How can one binder satisfy a surface that mixes charged side chains, nonpolar patches and exposed backbone? Polar groups need partners when they are buried, while nonpolar groups need a close fit. Human mitochondrial mRNA pseudouridine synthase RPUSD3 poses this problem for a nanobody. All structures and binding changes here are computed predictions, not measurements.

Target: LGVRPVPEDAGFGTEARHQRQPRGSCQRSGPLGDQPFAGLLPKNLSREELVDALRAAVVDRKGPLVTLNKPQGLPVTGKPGELTLFSVLPELSQSLGLREQELQVVRASGKESSGLVLLSSCPQTASRLQKYFTHARRAQRPTATYCAVTDGIPAASEGKIQAALKLEHIDGVNLTVPVKAPSRKDILEGVKKTLSHFRVVATGSGCALVQLQPLTVFSSQLQVHMVLQLCPVLGDHMYSARVGTVLGQRFLLPAENNKPQRQVLDEALLRRLHLTPSQAAQLPLHLHLHRLLLPGTRARDTPVELLAPLPPYFSRTLQCLGLRLQ

Starting nanobody: EVQLVESGGGLVKPGGSLRLSCAASGFTFSNYAAAWFRQAPGKEREFVSAISWSGSTYYADSVKGRFTISRDNAKNSLYLQMNSLRAEDTAVYYCAATPGYEDFYSSWEYDYWGQGTLVTVSS

Here is the predicted structure of the unmutated complex.
Amino acid sequence: LGVRPVPEDAGFGTEARHQRQPRGSCQRSGPLGDQPFAGLLPKNLSREELVDALRAAVVDRKGPLVTLNKPQGLPVTGKPGELTLFSVLPELSQSLGLREQELQVVRASGKESSGLVLLSSCPQTASRLQKYFTHARRAQRPTATYCAVTDGIPAASEGKIQAALKLEHIDGVNLTVPVKAPSRKDILEGVKKTLSHFRVVATGSGCALVQLQPLTVFSSQLQVHMVLQLCPVLGDHMYSARVGTVLGQRFLLPAENNKPQRQVLDEALLRRLHLTPSQAAQLPLHLHLHRLLLPGTRARDTPVELLAPLPPYFSRTLQCLGLRLQ
Amino acid sequence: EVQLVESGGGLVKPGGSLRLSCAASGFTFSNYAAAWFRQAPGKEREFVSAISWSGSTYYADSVKGRFTISRDNAKNSLYLQMNSLRAEDTAVYYCAATPGYEDFYSSWEYDYWGQGTLVTVSS
């Protein structure tokens, strides 16, 4: 069905309304459809299999630009010998017929999220886009829009999330921790002020479909921002335990005392998702870099929009919960 | 007052070695990730190598096996050992630091930058 487009200005795009789908068509898992988390990378992928998966993940090619829909859980960079997006770029370039041209990562979603990765075979194009993104960040003009499913519904239908964050290394795990009222000394010690915008697109079954636009960069920023709203991202097995519930009221728990734990969903939500508690502990993170705005080729042109389709597991969750991006 | 100052650049023959240093001041370096980027004449700035605050290292494919990044938090210093240098390694090398990132590879994730040191590889 047709969408009523509105010109992009600096907001969340052309579909800025809440929609509740009263009746989701969520199907129970069957033998071949017994994959409620369809679309995830297989464990123990070979190098060749990763290259094949990434080639299949190409969603757009325009001039020197190659756009991927990155699967959840694939790191962009890593230690020597690890399979990462960066480690297989030469093979991917060869597979795409760009043999003598090196692909460069211009913009990517993080390891735990899925969605857009922008690559360029032209260094000049990569540099121009990096300058564009830097300028947009300095002007607080969002260029990236993530979609998330949250356990809980934010109190406001849209808003800003501001938080000072730091990285803590605890028991071999890097954790992002909020810092209240950071001093200048705290900032020089590595605390960074962060900002994102959010908009609730739809609600259902105690959950929300939320669009998130980060205006700053920090590890796990969007996950922690949603925890601070008491609405953890579905599949957040790192930070969701920081939200506790007593008598139906949600509270923030101290980050230092609430280490990563598998997310626990209430029984009603498990039933709506058709998941056992064991399956829910395996939920992939429902955080997807859905949209990037790029500059038009001419100054008067509208921004170019890159889109990555939602992963199958994400779409299944939306159906189960009666949520619709449109 | 935040400063990153690179040193150790110079002229070297192909196959030779150089060690770059970056002295950090005005912030708690040990809490930051750090990286080297380079910009060759007529080209755009590109990622070379990064090291996390906990010591994990990352390299561009073009320098793997030849360059080694390291840090000395007691001296607030970042290093790049460059071996088996090639003409295409000729560039101005920049030191950069950030308290947090999603992607080490991207220059926009780094908050602080040095002025650069020139490395020229030629016979």
């Amino acid at each position: 069905l047709g969408v009523r487009p509105v010109p992009e200005d600096a907001g969340f795009g052309t579909e800025a309304r809440h929609q509740r789908q009263p009746r989701g068509s969520c199907q129970r898992s069957g033998p071949l459809g017994d994959q409620p988390f369809a679309g995830l990378l297989p464990k123990n992928l070979s190098r060749e299999e990763l290259v094949d998966a990434l080639r299949a993940a190409v969603v757009d090619r325009k001039g020197p630009l190659v756009t991927l829909n990155k699967p959840q859980g694939l790191p962009v960079t890593g230690k020597p010998g690890e399979l990462t997006l960066f480690s297989v770029l030469p093979e991917l370039s060869q597979s795409l017929g760009l043999r003598e041209q090196e692909l460069q990562v211009v913009r990517a979603s993080g390891k735990e999220s899925s969605g857009l990765v922008l690559l360029s075979s032209c260094p000049q194009t990569a540099s121009r886009l990096q300058k564009y993104f830097t300028h947009a960040r300095r002007a607080q003009r969002p260029t990236a829009t993530y979609c998330a499913v949250t356990d809980g519904i934010p109190a406001a239908s849209e808003g800003k999330i501001q938080a000072a964050l730091k990285l803590e290394h605890i028991d071999g795990v890097n954790l992002t921790v909020p810092v209240k009222a950071p001093s200048r000394k705290d900032i020089l010690e590595g605390v960074k002020k962060t900002l994102s915008h959010f908009r609730v697109v739809a609600t259902g079954s105690g959950c929300a479909l939320v669009q998130l636009q980060p205006l700053t960069v920090f590890s796990s920023q969007l996950q922690v921002h949603m925890v601070l709203q008491l609405c953890p991202v579905l599949g957040d097995h790192m930070y969701s335990a920081r939200v506790g519930t007593v008598l139906g009221q949600r509270f923030l728990l101290p980050a230092e005392n609430n280490k990563p734990q598998r997310q626990v969903l209430d029984e009603a939500l498990l039933r709506r998702l058709h998941l056992t508690p064991s399956q829910a502990a395996q939920l992939p993170l429902h955080l997807h870099l859905h949209r990037l705005l790029l500059p038009g080729t001419r100054a008067r042109d509208t921004p170019v929009e890159l889109l990555a389709p939602l992963p199958p597991y994400f779409s299944r969750t939306l159906q189960c919960l009666g949520l619709r991006l449109q | 007052e935040v400063q990153l100052v690179e040193s150790g650049g110079g002229l070297v023959k192909p196959g030779g070695s150089l060690r770059l240093s970056c002295a950090a001041s005005g912030f708690t370096f040990s809490n930051y990730a750090a990286a080297w980027f380079r910009q060759a004449p007529g080209k755009e700035r590109e990622f070379v190598s990064a090291i996390s605050w906990s010591g994990s290292t990352y390299y561009a494919d073009s320098v793997k096996g030849r360059f080694t990044i390291s840090r000395d938090n007691a001296k607030n210093s970042l290093y790049l050992q460059m071996n088996s240098l090639r003409a295409e390694d000729t560039a101005v090398y920049y030191c950069a630091a950030t308290p947090g990132y999603e992607d080490f590879y991207s220059s926009w994730e780094y908050d602080y930058w040095g002025q650069g040191t020139l490395v020229t590889v030629s016979s």

Numbering is sequential along each chain. Substitutions are always in the binder, and each variant is compared with the parent sequence, the best design so far.

Does p.Trp108His/p.Glu109Met improve, impair or maintain binding?

Prediction: It likely impairs binding. Both original CDR3 residues touch target Val217, and Trp108 also meets target Arg107, Gln130 and Arg137. The variant cannot be placed reliably, so its contacts offer no explanation.

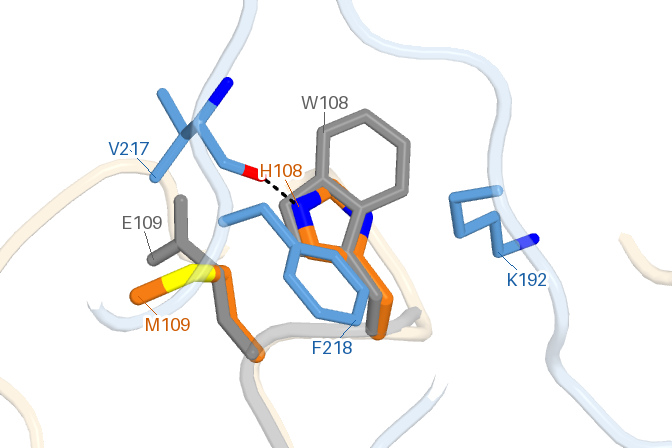
Shown is p.Trp108His/p.Glu109Met, the old binder overlaid on the new pose, with old side chains gray, new ones orange and target Lys192, Val217 and Phe218 blue. Dashes in these pictures mark polar contacts in a single prediction; the description keeps to bonds found in a majority of the models.

What is the verdict on p.Ser107Gly/p.Trp108His?

Prediction: Probably unfavourable, with weaker binding. Position 107 gives up a glancing contact with target Gln130. The smaller ring at 108 reaches target Gln130, Thr134 and Arg137 but leaves Arg107 and Val217, which may cost useful packing.

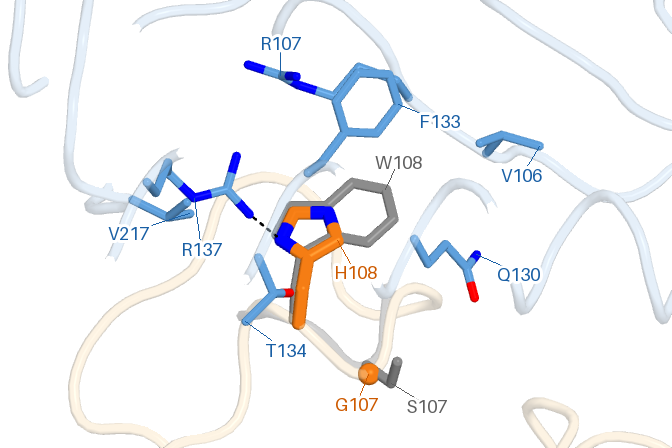
The p.Ser107Gly/p.Trp108His sites appear with target Arg107, Gln130, Thr134 and Arg137.

If p.Asp103Thr/p.Trp108His were built, would it beat the parent sequence?

Prediction: Probably not; it would fall far short. CDR3 Asp103 only grazes target Val76 and Ala108, and the variant has no dependable pose, leaving the large loss unexplained.

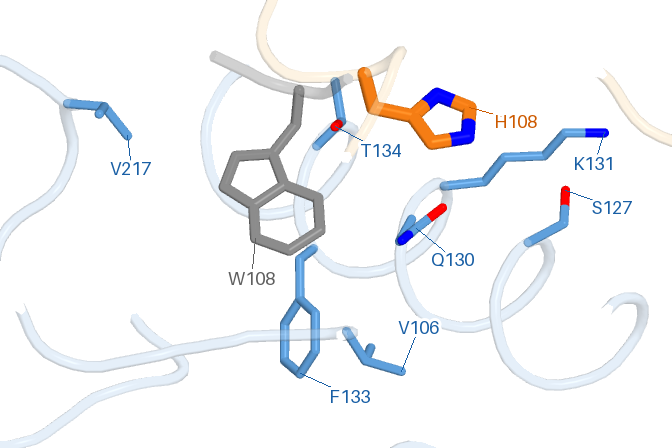
Target Gln130, Thr134 and Val217 are drawn with p.Trp108His.

Does p.Ser54Glu/p.Trp108His gain or lose affinity?

Prediction: It gains slightly, and both substitutions are kept. In CDR2, Glu54 hydrogen-bonds to target Asn174, where serine had no stable partner. This longer reach may offset the reduced contacts of His108, which now rests against target Thr134.

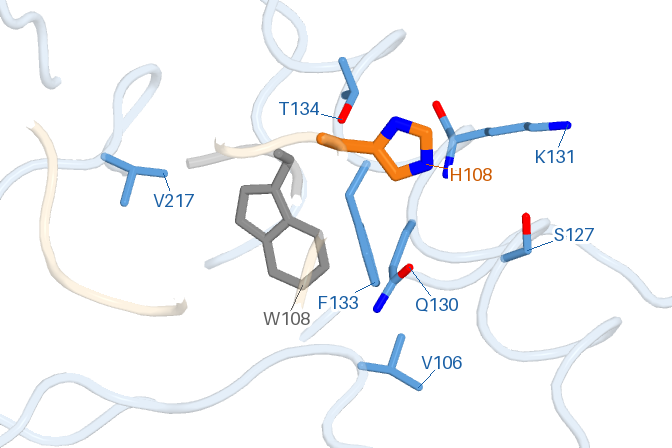
Here p.Trp108His appears with target Gln130, Lys131 and Thr134.

What affinity change is expected for p.Glu54Ser/p.Ser56Thr?

Prediction: A large decrease. In the parent sequence, Glu54 bonds to target Asn174 and its CDR2 neighbour Ser56 touches target Lys79. With no trustworthy pose for the variant, neither substitution can be singled out.

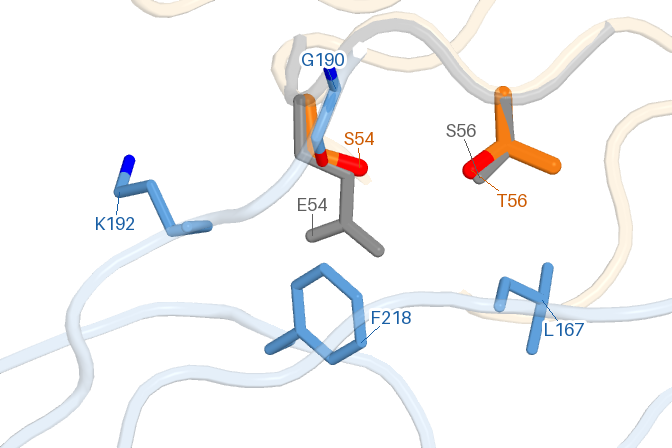
The old binder overlays the p.Glu54Ser/p.Ser56Thr pose, with target Leu167, Gly190, Lys192 and Phe218.

Would you expect p.Gly26Trp/p.Glu102Leu to improve, impair or maintain binding?

Prediction: It likely impairs binding. CDR1 position 26 still only brushes target Leu188, while CDR3 Leu102 loses glutamate's packing against target Val217 and Phe218. CDR1 hydrogen bonds to the backbone of target Ile187 and Leu188 also vanish, so added hydrophobicity seems to buy no better fit.

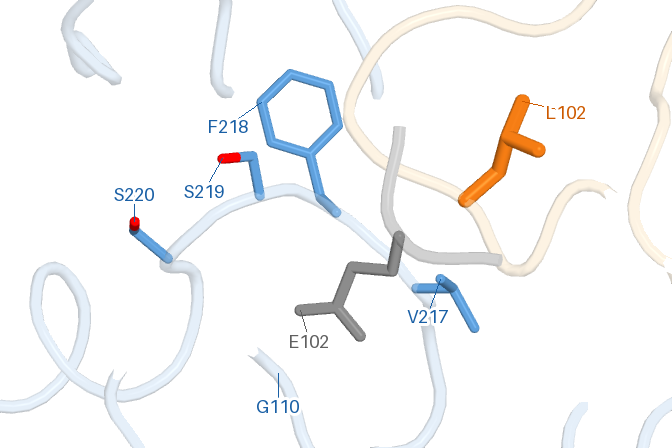
Target Val217, Phe218 and Ser219 accompany p.Glu102Leu.

What is the verdict on p.Glu54Ser/p.Tyr110Phe?

Prediction: Favourable: binding improves, and this becomes the parent sequence. Ser54 loses the hydrogen bond to target Asn174, and neither ring at CDR3 position 110 makes a lasting contact. The benefit may be indirect, since binder Gly100 gains a backbone hydrogen bond with target Ser219 and binder Phe104 now meets target Val105.

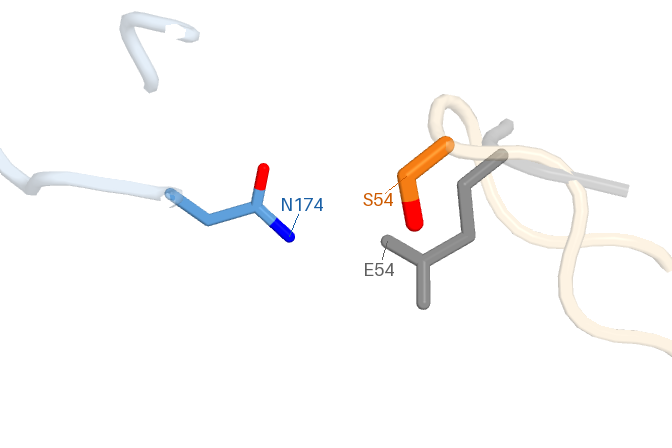
Target Asn174 is shown with p.Glu54Ser.

Would p.Ala34Met/p.Tyr58Thr/p.Phe110Tyr, once built, outperform the parent sequence?

Prediction: Probably not; it would fall short. CDR2 Thr58 keeps tyrosine's contact with target Thr77 and adds Phe86, while positions 34, in CDR1, and 110 stay off the interface. Losses elsewhere may matter more, including the bond from binder Tyr32 to target Ile187.

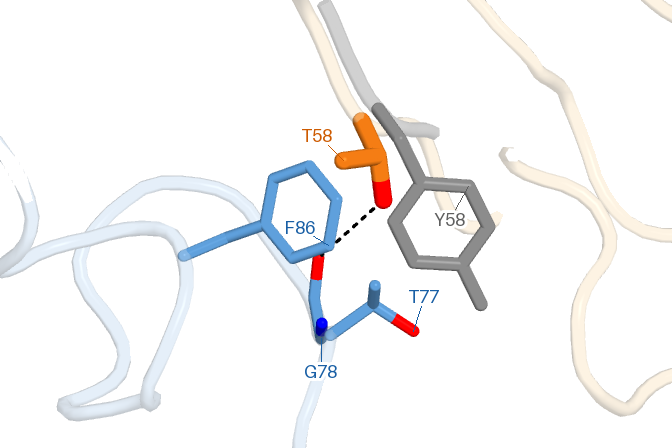
Here p.Tyr58Thr appears with target Thr77, Gly78 and Phe86.

Does p.Ser56Asp/p.Phe110Tyr gain or lose affinity?

Prediction: It loses affinity. Position 56 moves from target Gly78 to Lys79, and Tyr110 has no steady partner. Binder Gly100 and His108 lose backbone hydrogen bonds to target Ser219 and Arg138, suggesting a less well seated CDR3.

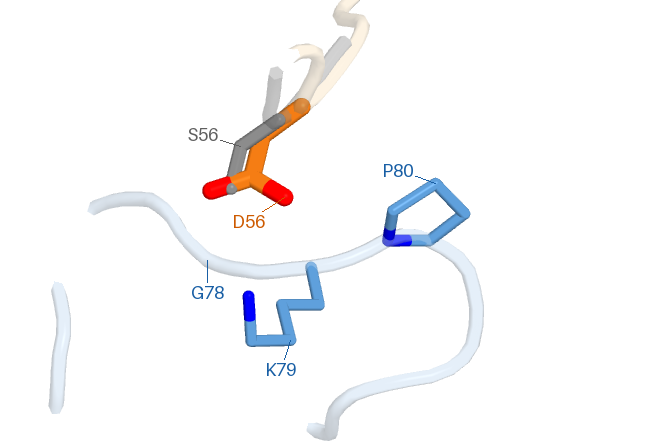
Target Gly78, Lys79 and Pro80 are drawn with p.Ser56Asp.

What affinity change is expected for p.Tyr58Asn/p.Pro99Ile/p.Asp103Met?

Prediction: A large decrease. Asn58 adds target Phe86 to its contacts, CDR3 Ile99 retains target Gly190 and Lys192, and Met103 settles against target Val76, Ala108 and Gly110. However, binder Phe27 and Thr28 lose their hold on target Leu188. That loss, or the removal of proline's rigidity, may outweigh the new packing.

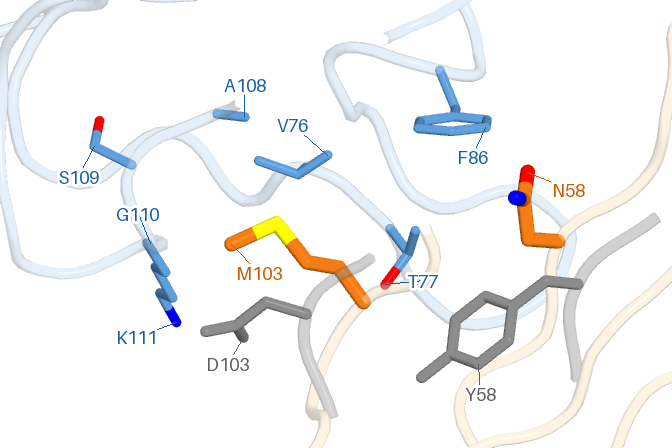
The p.Tyr58Asn/p.Asp103Met sites appear with target Val76, Thr77, Phe86 and Ala108.

Does p.Glu109Asp/p.Phe110Tyr improve, impair or maintain binding?

Prediction: It likely impairs binding slightly. Asp109 preserves the salt bridge to target Arg137 but drops the hydrogen bond to target Thr134, plausibly because it is shorter. Tyr110, though off the interface, may contribute.

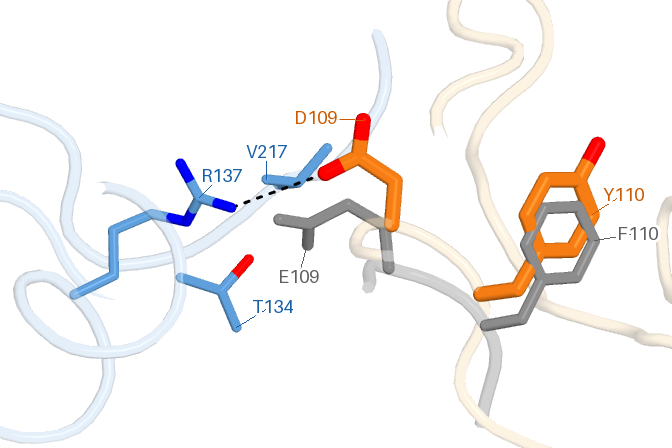
Target Thr134, Arg137 and Val217 accompany p.Glu109Asp/p.Phe110Tyr.

What is the verdict on p.Ser54Arg/p.Phe110Tyr?

Prediction: Unfavourable, with weaker binding. Whereas serine skims target Asn174, Arg54 lies against target His169 and hydrogen-bonds to it. Yet binder Gly100 and Phe104 lose their links to target Ser219 and Val105, and either substitution could be responsible.

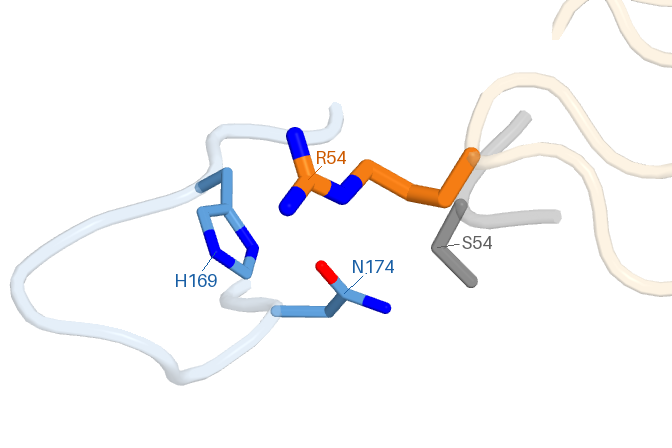
Here p.Ser54Arg appears with target His169 and Asn174.

If p.Asp61Lys/p.Thr98Glu/p.Ser106Glu/p.Phe110Tyr were built, would it beat the parent sequence?

Prediction: Most likely, yes, and all four substitutions are carried forward. Framework Lys61 touches target Glu102, replacing an acid that faced a like charge. CDR3 Glu106 trades serine's contact with target Gln130 for salt bridges to target Arg107 and Arg137 and packing against Val217. CDR3 position 98 still only grazes target Lys192, and Tyr110 remains unengaged. Better charge matching is a plausible cause, but the pose shifts and no substitution is isolated.

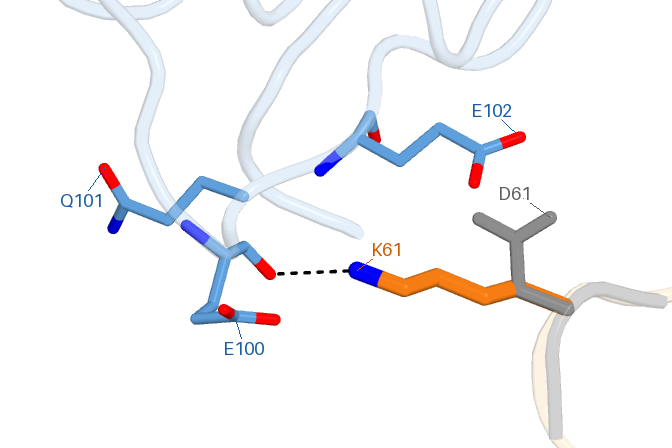
The old binder overlays the new pose at p.Asp61Lys, with target Glu100, Gln101 and Glu102.

Does p.Ala34Met/p.Lys61Asp/p.Glu106Asp gain or lose affinity?

Prediction: It loses a great deal. As the pose shifts, Asp61 leaves target Glu102, and Asp106 touches target Gln130 but forms neither arginine salt bridge. Met34, like alanine, has no steady partner. Charge reversal at 61 and shorter reach at 106 may both hurt.

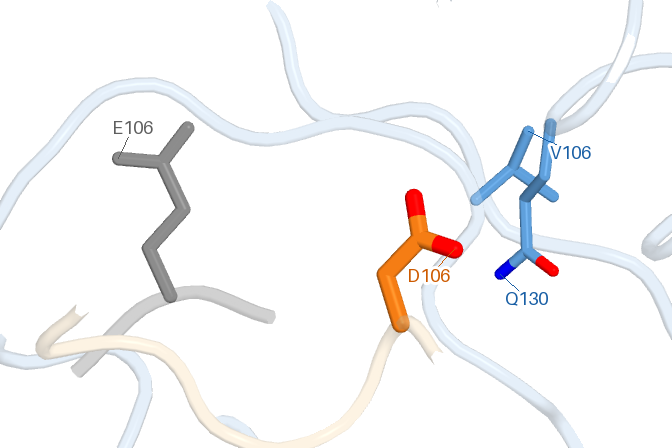
The old binder overlays the new pose at p.Glu106Asp, with target Val106 and Gln130.

The best design overall is p.Asp61Lys/p.Thr98Glu/p.Ser106Glu/p.Trp108His relative to the start. Its interface is confidently modelled, and it is predicted to bind far better than the starting nanobody.

Final sequence: EVQLVESGGGLVKPGGSLRLSCAASGFTFSNYAAAWFRQAPGKEREFVSAISWSGSTYYAKSVKGRFTISRDNAKNSLYLQMNSLRAEDTAVYYCAAEPGYEDFYESHEYDYWGQGTLVTVSS

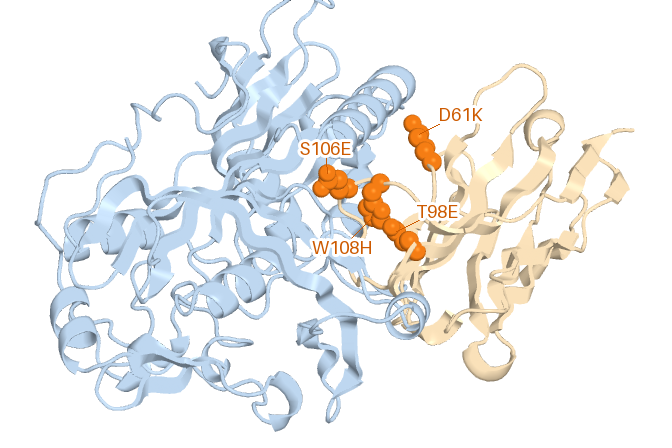
The final complex shows the target pale blue, the binder pale orange and side chains that differ from the start as orange spheres.

For this target, the predictions favor complementary charges with enough reach: binder Lys61 and Lys64 near target Glu102, binder Glu106 pairing with target Arg107 and Arg137, and binder Glu109 with target Arg138.

They also favor preserving backbone hydrogen bonds and aromatic packing. Binder Thr28, Asn31 and Tyr32 hold the backbone of target Ile187 to Glu189, binder Trp53 covers target Leu167 to His169, and binder Asp103, Phe104 and Tyr105 engage target Val76, Thr77 and Ala108. Serine suffices at binder position 54, and histidine at 108 is acceptable in some combinations.

The predictions discourage restoring an acid at binder position 61, shortening Glu106, and replacing the acids at 102, 103 or 109 with nonpolar side chains, although each warning rests on combined substitutions. Variants that loosen CDR1's hold fare worse in the predictions even when they gain contacts elsewhere.